# Redesigning a nanobody against a Bacillales nucleoside deaminase

Our target was a nucleoside deaminase from Bacillales: MNQKDYMQTAIDLASKNVRMTKGTPFGAVIVKDGEIIASGANDVHIIHDPTAHAEIQAIRQACEKLGREILDDCELYASGEPCSMCLGAIHWAGFKAVYFAADMDVSVKEGLTVTREPGSIPVKQLDMEGHEEEPFVLWRQLESNTTK

Our starting nanobody, numbered sequentially along its chain, was: QVQLVESGGGLVQAGGSLRLSCAASGNLSRVYAVGWYRQTPGSQRELVATIMLIPGSTAGNTNYVDSVKGRFTISGDNAKNTVYLQMSSLKPEDTAVYYCNLDNSLFSSDPEYEYWGQGTQVTVSS

The predicted pose of the binder on its target:
């Protein structure tokens, strides 16, 4: 299979998701060594999880199968342009490359919610008088004892 | 053309386990879906679990109805073109005829799209 075949598989997952679950039209596949090892479709409305985007579902499946959190030998193919949340997860996973097909304007024209503005929610630091550091002290002590 | 054969049903006591199989033969599309449904007399077939599959890949995307989450697992074996429903912690209310459904449809040029198995009886005694 080539890159267009991987992308077409992601697109077909998106179409199947619409037909089978009435979910949004997004699919993704993860490729390692020329094989599709993981896939995802948007399950937000089915499992009531706002993070269950196609890319996130595919990442979780790949990490579970490989027993690791870094996917730097994998490629991700997403049928639609990743949103800011998915792009963050993609960066944490460290993919070798990421490809997408439908740009975000296609989704916007269909009236789909493709992003939420991060600046609309107040994010405030609470003063915990140093207690916020207690877990880090414990972590340092345990790391010292395990000697990696 | 696709044909489906279900197997693995039977009689089991409450709390027991069964594994249903759905073996597919024929040409499978680039992406296909298998659903397990169940039916009691006088009722419509009800969805239990689904999996979306890619031939030649271990990838699969699963979904379950609330009443079976944590007790049932749907999985695929691509080498055998077979989908399994592993049922654990079975309850008398799980008693039904179980059917597999295969949706082979793709956008345009697809030869066929939906197939049903003959059904297999699952009976859970208290």
């Amino acid at each position: 299979m080539n890159q267009k075949d991987y992308m077409q598989t992601a697109i077909d997952l998106a179409s199947k998701n619409v037909r089978m679950t009435k979910g949004t039209p997004f699919g993704a596949v993860i490729v390692k060594d020329g094989e599709i090892i993981a896939s995802g479709a948007n399950d937000v409305h089915i499992i009531h999880d706002p993070t269950a985007h196609a890319e996130i579902q595919a990442i979780r499946q790949a990490c579970e199968k490989l027993g690791r959190e870094i996917l730097d030998d994998c490629e991700l193919y997403a049928s639609g342009e990743p949103c800011s949340m998915c792009l963050g997860a993609i960066h944490w996973a460290g993919f070798k490359a990421v490809y997408f097909a439908a740009d975000m304007d296609v989704s916007v024209k269909e009236g789909l919610t493709v992003t939420r503005e991060p600046g609309s929610i107040p994010v405030k630091q609470l003063d915990m008088e140093g207690h916020e550091e207690e877990p880090f002290v414990l972590w340092r002590q345990l790391e010292s004892n395990t000697t990696k | 053309q696709v044909q489906l054969v279900e197997s693995g049903g039977g009689l089991v006591q409450a709390g027991g386990s069964l594994r249903l199989s759905c073996a597919a033969s024929g040409n499978l599309s680039r992406v296909y879906a298998v659903g397990w449904y169940r039916q009691t007399p006088g009722s419509q077939r009800e969805l239990v679990a689904t999996i979306m599959l890619i031939p030649g890949s271990t990838a699969g995307n699963t979904n379950y109805v609330d009443s079976v989450k944590g007790r049932f697992t749907i999985s695929g074996d691509n080498a055998k073109n077979t989908v399994y429903l592993q049922m654990s912690s079975l309850k008398p209310e799980d008693t039904a005829v179980y059917y597999c459904n295969l949706d082979n449809s793709l956008f345009s040029s697809d030869p066929e799209y939906e197939y049903w198995g003959q059904g297999t009886q699952v009976t859970v005694s208290s």

Every structure and binding effect here came from prediction, so each is a plausible estimate and none was measured.

## M52N and S105H

We began with two binder residues: Met52 in CDR2 lay against target Lys16, and Ser105 in CDR3 hydrogen-bonded to target Lys16 and Arg19. With M52N and S105H, predicted affinity decreased, and the start remained our working design.

Asn52 touched target Leu13 instead, while His105 kept the backbone bond to Lys16 but merely rested against Arg19. Either the lost hydrophobic bulk or the lost hydrogen bond could have been responsible.

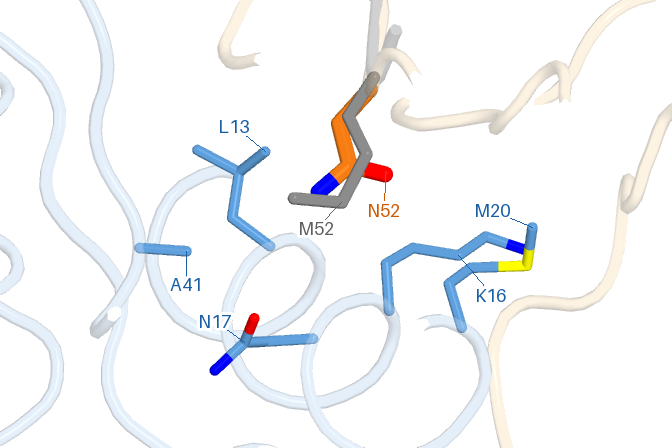
M52N near target Leu13, Lys16 and Met20, with the old side chain gray, the new one orange and target residues blue. Throughout, dashed lines are the polar contacts of just the one model drawn; the discussion ignores those that don't recur across predictions.

## V31I and Y32R

In CDR1, Val31 sat against target Asp12, Leu13 and Lys16, and Tyr32 grazed Lys16. Modeling suggested that, upon V31I and Y32R, the binder lost much of its affinity.

No reliable complex emerged. Isoleucine may have crowded the helix, or arginine may have been repelled by Lys16.

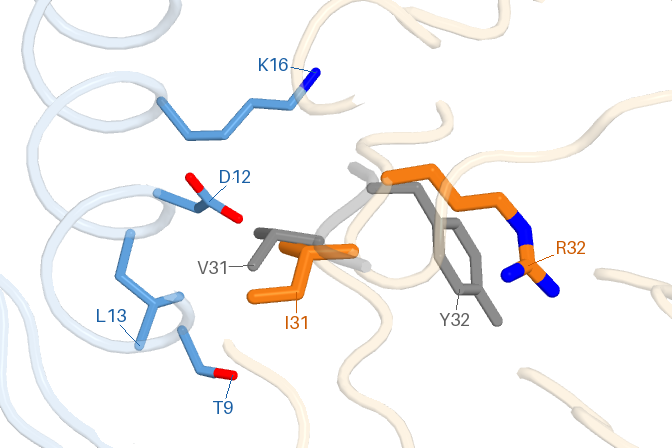
V31I and Y32R beside target Thr9, Asp12, Leu13 and Lys16.

## P55I

Pro55 in CDR2 had no lasting contact with the target. The predicted effect of P55I on binding was neutral, so we kept proline.

Isoleucine made no lasting contact either, so its hydrophobic side chain presumably had nothing to bury against.

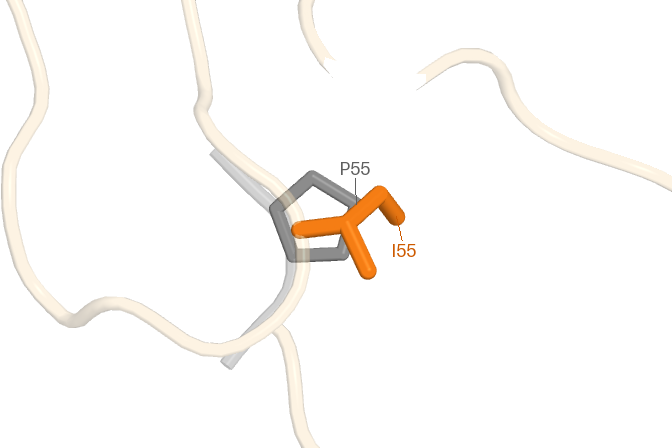
P55I, with no target residue near enough to draw.

## M52F

We returned to binder Met52, which leaned on target Lys16. Under the M52F variant, interaction with the target was predicted to be favoured, and this became the working design.

Phe52 reached across target Leu13, Lys16, Asn17 and Met20. A broad, rigid ring probably covered this largely nonpolar stretch of helix, including the lysine's hydrocarbon stem, better than flexible methionine had.

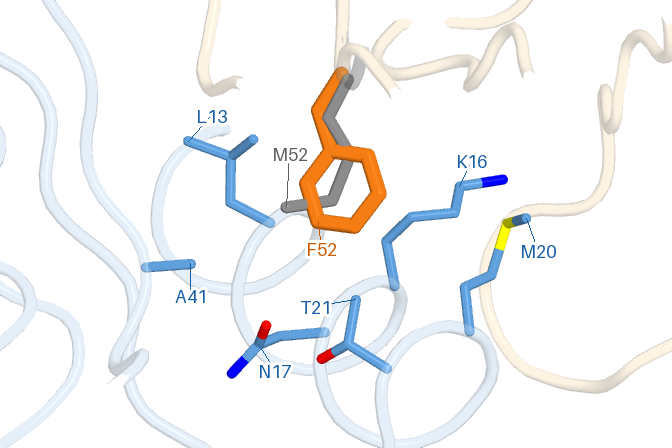
M52F among target Leu13, Lys16, Asn17, Met20, Thr21 and Ala41.

## L106Q

Leu106 in CDR3 now only brushed target Asp12, Ser15 and Arg19. Following L106Q, computed affinity was maintained relative to the working design, which we left unchanged.

Gln106 skimmed target Ser15, Lys16 and Arg19. At the rim of the interface, polarity apparently mattered little.

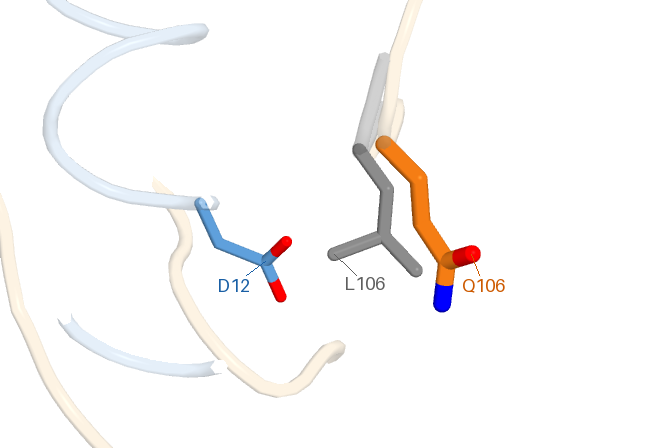
L106Q near target Asp12.

## S105D

Binder Ser105 was hydrogen-bonded through its backbone to target Lys16. Modeling suggested that, upon S105D, the binder lost affinity, so serine stayed.

Asp105 hardly reached Lys16, and the backbone bond was gone. An acid might seem ideal near target Lys16 and Arg19, but the fit of the loop seemingly counted for more than added charge.

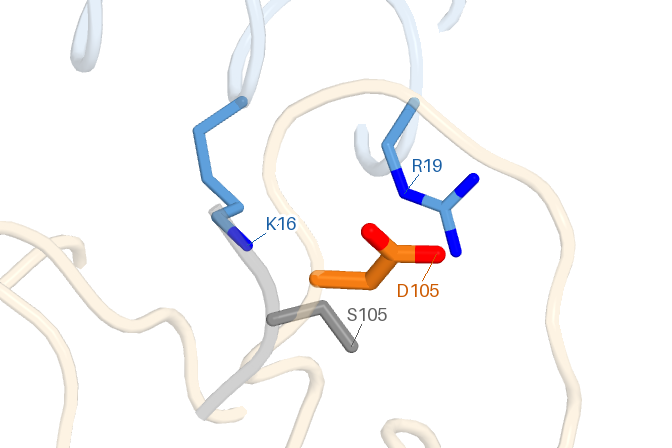
S105D beside target Lys16 and Arg19.

## S108D and S109D

Further along CDR3, Ser108 grazed target Arg19 and Ser109 hydrogen-bonded to it. The expected effect of S108D and S109D on binding was neutral, and neither was retained.

Neither aspartate settled against the target. No salt bridge formed, and the Ser109 bond appeared dispensable.

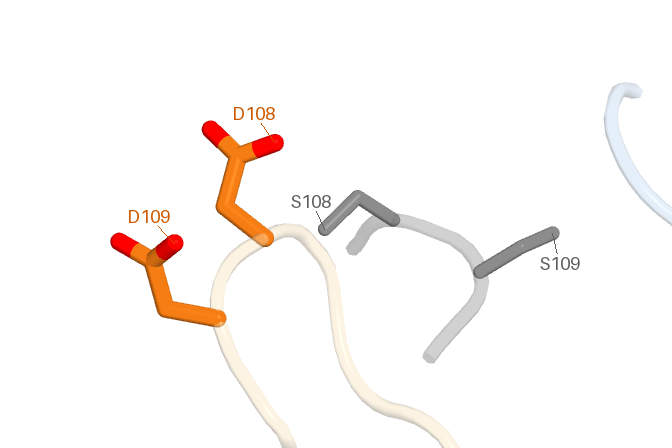
S108D and S109D, with the old binder laid onto the new pose and no target residue close enough to draw.

## R30S and S109G

Arg30 in CDR1 lay along target Gln8 and Thr9 and formed a salt bridge with Asp12, while binder Ser109 bonded to target Arg19. With R30S and S109G, interaction was predicted to be strongly disfavoured.

Ser30 managed only a hydrogen bond to Asp12, and Gly109 scarcely met Arg19. Since the Ser109 bond had just proved expendable, losing arginine's reach and charge was the likelier cause, though glycine could also have loosened the loop.

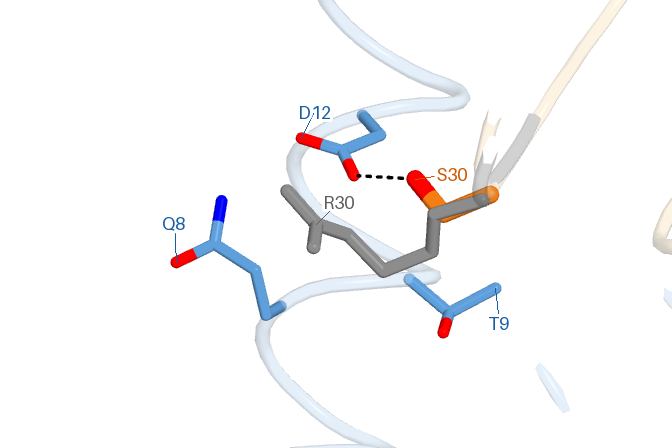
R30S near target Gln8, Thr9 and Asp12.

## R30S and A59Y

The next design paired R30S with A59Y. Binder Arg30 had held target Gln8, Thr9 and Asp12, and Ala59 in CDR2 had nestled against the target strand at Ala38 and Ser39. Predicted affinity decreased sharply.

The model could not place the binder with confidence. Tyrosine may have been too large for the strand, but the missing arginine might have sufficed.

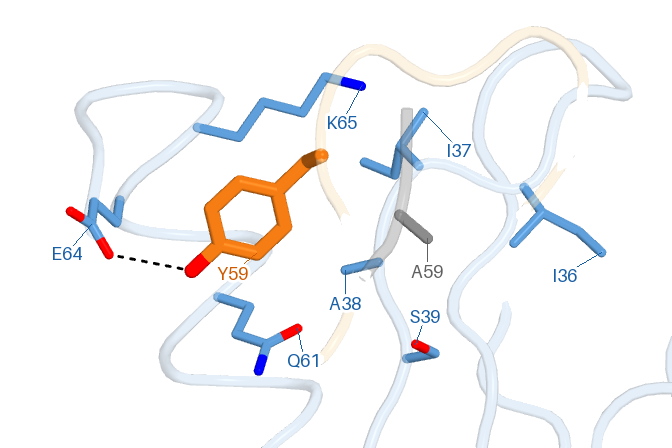
A59Y near target Ala38, Ser39, Gln61 and Lys65.

## L106S

We revisited binder Leu106, with its glancing contacts to target Asp12, Ser15 and Arg19. Modeling suggested that, upon L106S, the binder retained its affinity, and the working design stood.

Ser106 had no persistent partner, again suggesting that leucine contributed little.

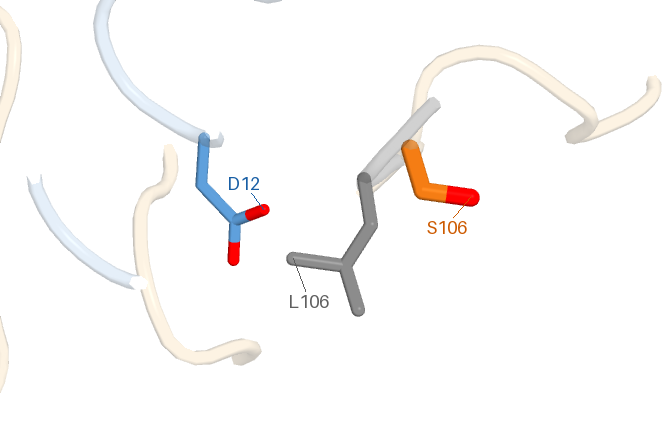
L106S near target Asp12.

## F52Y and D103S

Binder Phe52 covered the target helix from Leu13 to Met20. Asp103 in CDR3 formed salt bridges with target Lys16 and Arg19, bonded to Lys16 through its backbone and touched Met20. The predicted effect of F52Y and D103S was strongly negative.

No trustworthy pose remained. Burying a hydroxyl could have been costly, as could removing the charge that balanced the target's basic pair.

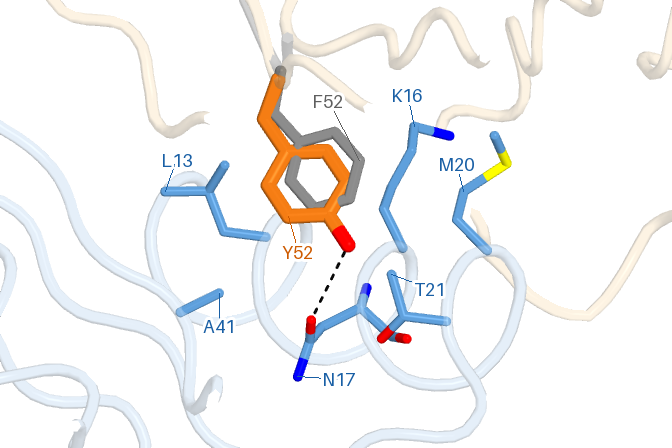
F52Y among target Leu13, Lys16, Asn17 and Met20.

## L106S and F107Y

In CDR3, Leu106 and Phe107 both brushed target Ser15 and Arg19, and Leu106 also grazed Asp12. Under L106S and F107Y, interaction was predicted to be favoured, and both entered the working design.

Ser106 stayed clear, while Tyr107 met target Gln8, and binder Arg30 gained a salt bridge with target Asp5. Because L106S alone had been neutral, tyrosine probably drove the gain, perhaps because a ring with a hydroxyl suited this polar edge.

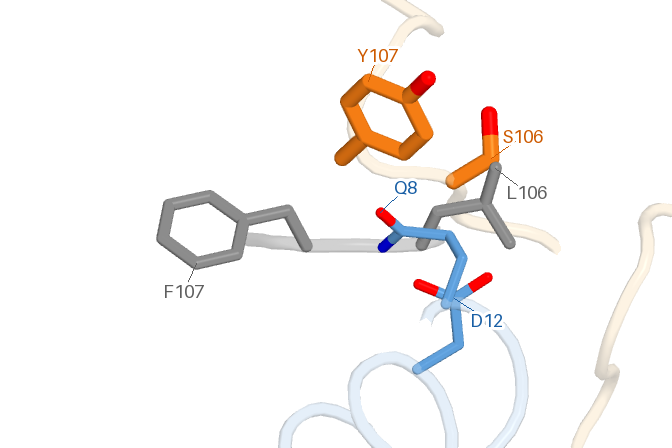
F107Y and L106S near target Gln8 and Asp12, with the old binder laid onto the new pose.

## F52G and S57G

Binder Phe52 now reached target Ala41 as well as the helix, and Ser57 in CDR2 hydrogen-bonded to the backbone of target Ile36. Following F52G and S57G, computed affinity fell steeply.

The binder had no dependable placement. Glycine removed both the ring and the hydroxyl, and probably made CDR2 floppier too.

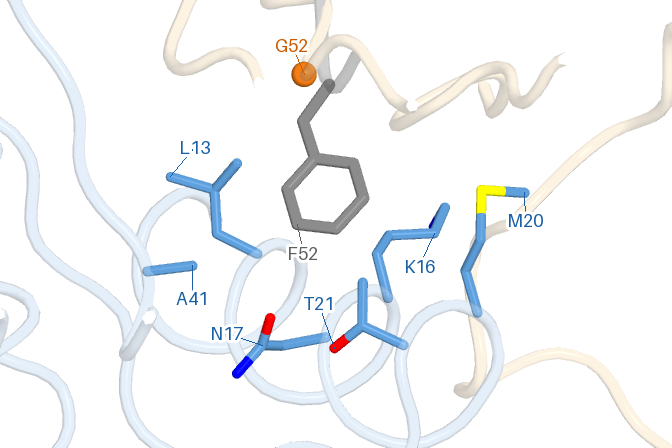
F52G, laid onto the earlier pose, near target Leu13, Lys16, Asn17 and Met20.

## Y32E and A59S

Binder Tyr32 just reached target Lys16, and Ala59 rested on target Ala38. Modeling suggested that, upon Y32E and A59S, the binder lost a great deal of affinity.

Glu32 still only grazed Lys16. Ser59 left Ala38 for faint contacts with target Ile37, Gln61 and Lys65, and binder Arg30 lost target Asp5 and Gln8. The binder seemed to have shifted, perhaps because tyrosine had supported CDR1 or because serine suited the strand poorly.

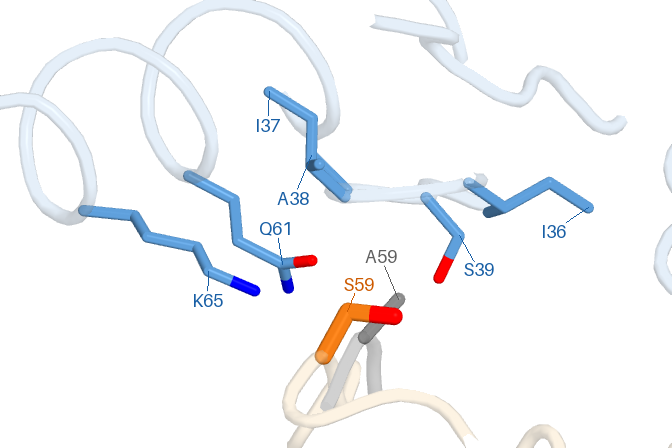
A59S near target Ile37, Ala38, Gln61 and Lys65.

## F52Q and A59L

Next came F52Q, replacing the binder's ring over the target helix, and A59L, replacing its methyl group against target Ala38. The predicted effect on binding was strongly negative.

No convincing complex formed. Glutamine put a polar group on a nonpolar patch, and leucine may have overfilled the space by the strand; we could not separate the two.

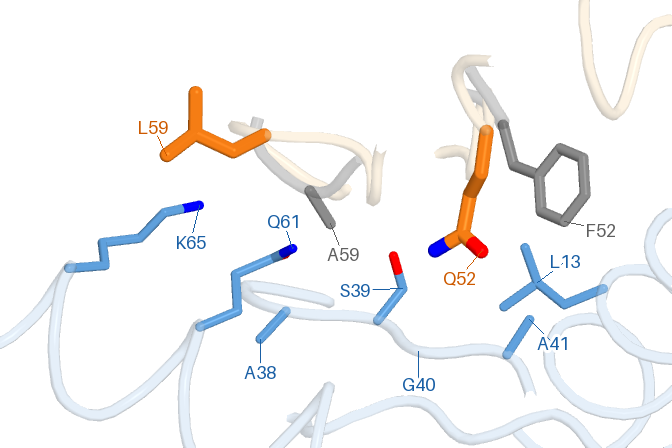
F52Q and A59L, laid onto the earlier pose, near target Leu13, Ala38, Ser39 and Ala41.

## P55V and Y113W

Binder Pro55 still had no regular partner, while Tyr113 in CDR3 lay against target Arg19. Under P55V and Y113W, interaction was predicted to be favoured, and we carried both forward.

Val55 remained out of contact, and Trp113 lay against Arg19. Binder Arg30 moved to target Met1, giving up its Asp5 salt bridge. The larger indole may have offered arginine a better cation–π surface, but valine could have adjusted CDR2, and the contacts did not settle it.

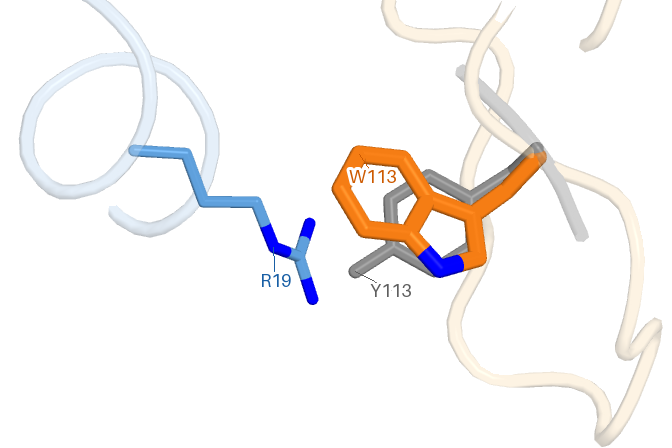
Y113W beside target Arg19.

## G35A and I54V

Gly35 in CDR1 faintly touched target Met20, and Ile54 in CDR2 spanned target Thr9 and Ile36. Following G35A and I54V, predicted affinity dropped sharply.

Ala35 still only skimmed Met20, while Val54 moved to target Leu13 and Ser39. The hydrogen bonds from binder Ser57 to target Ile36 and binder Gly60 to target Gln61 disappeared. Either the shorter valine or the added methyl at 35 may have displaced CDR2.

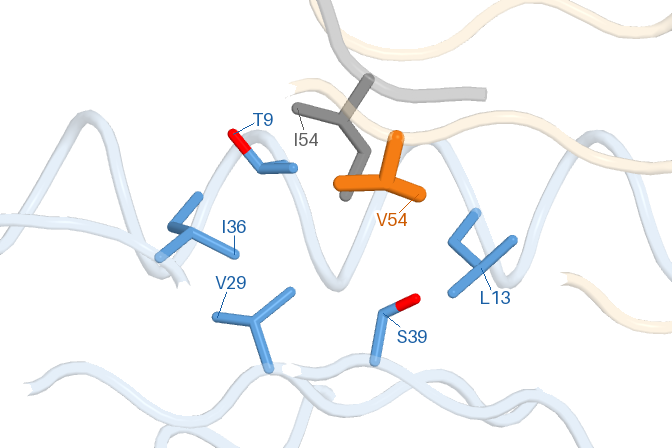
I54V among target Thr9, Leu13, Val29, Ile36 and Ser39.

## S105T and Y107L

Binder Ser105 hydrogen-bonded to target Lys16 and Arg19, and Tyr107 rested on target Gln8. Modeling suggested that, upon S105T and Y107L, the binder lost affinity, so we kept neither.

Thr105 held Lys16 but let go of Arg19, and Leu107 found no stable contact. Either loss could have explained the decline.

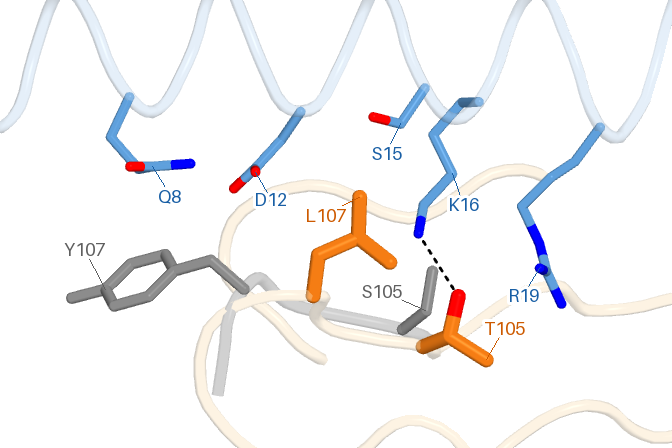
S105T and Y107L near target Gln8, Asp12, Ser15, Lys16 and Arg19.

## The best design

The best design carried M52F, P55V, L106S, F107Y and Y113W. It was predicted to bind far better than the start, with a confidently modelled interface.

Its sequence was: QVQLVESGGGLVQAGGSLRLSCAASGNLSRVYAVGWYRQTPGSQRELVATIFLIVGSTAGNTNYVDSVKGRFTISGDNAKNTVYLQMSSLKPEDTAVYYCNLDNSSYSSDPEWEYWGQGTQVTVSS

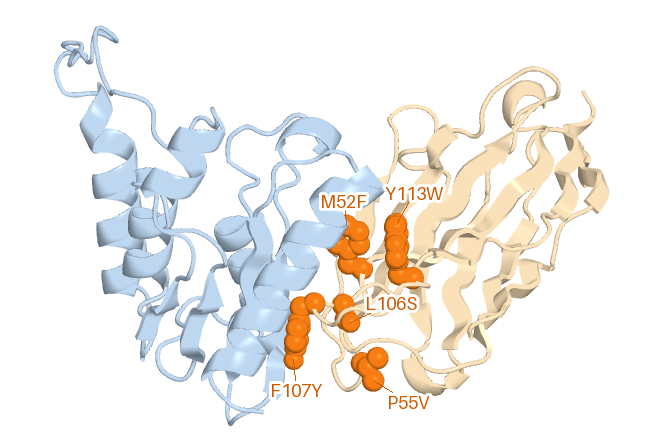
The whole complex, with the target pale blue, the binder pale orange and the changed side chains as orange spheres.

## What this target wanted

The predictions favoured nonpolar cover for the target helix around Leu13, Lys16 and Met20. Phenylalanine at binder position 52 was the clearest gain, flanked by Val31 and Ala33. For the target's Lys16 and Arg19, they favoured an acid at binder position 103, a small serine at 105 and tryptophan at 113, with Tyr107 reaching target Gln8.

Along the target strand, the favoured binder kept Ile54 and a compact Ala59, with Ser57 and Asn61 hydrogen-bonding to target Ile36 and Ser39. It also kept Arg30, although that residue's partners shifted. Binder positions 55, 106, 108 and 109 appeared tolerant.

The predictions argued against adding acids simply because the target was basic nearby, and against enlarging Ser105. Designs also fared poorly when they put polar residues or glycine at 52, charged position 32, shortened Arg30, removed Asp103, or altered Ala59 or Ile54. Those replacements all came in pairs, so each warning remained tentative.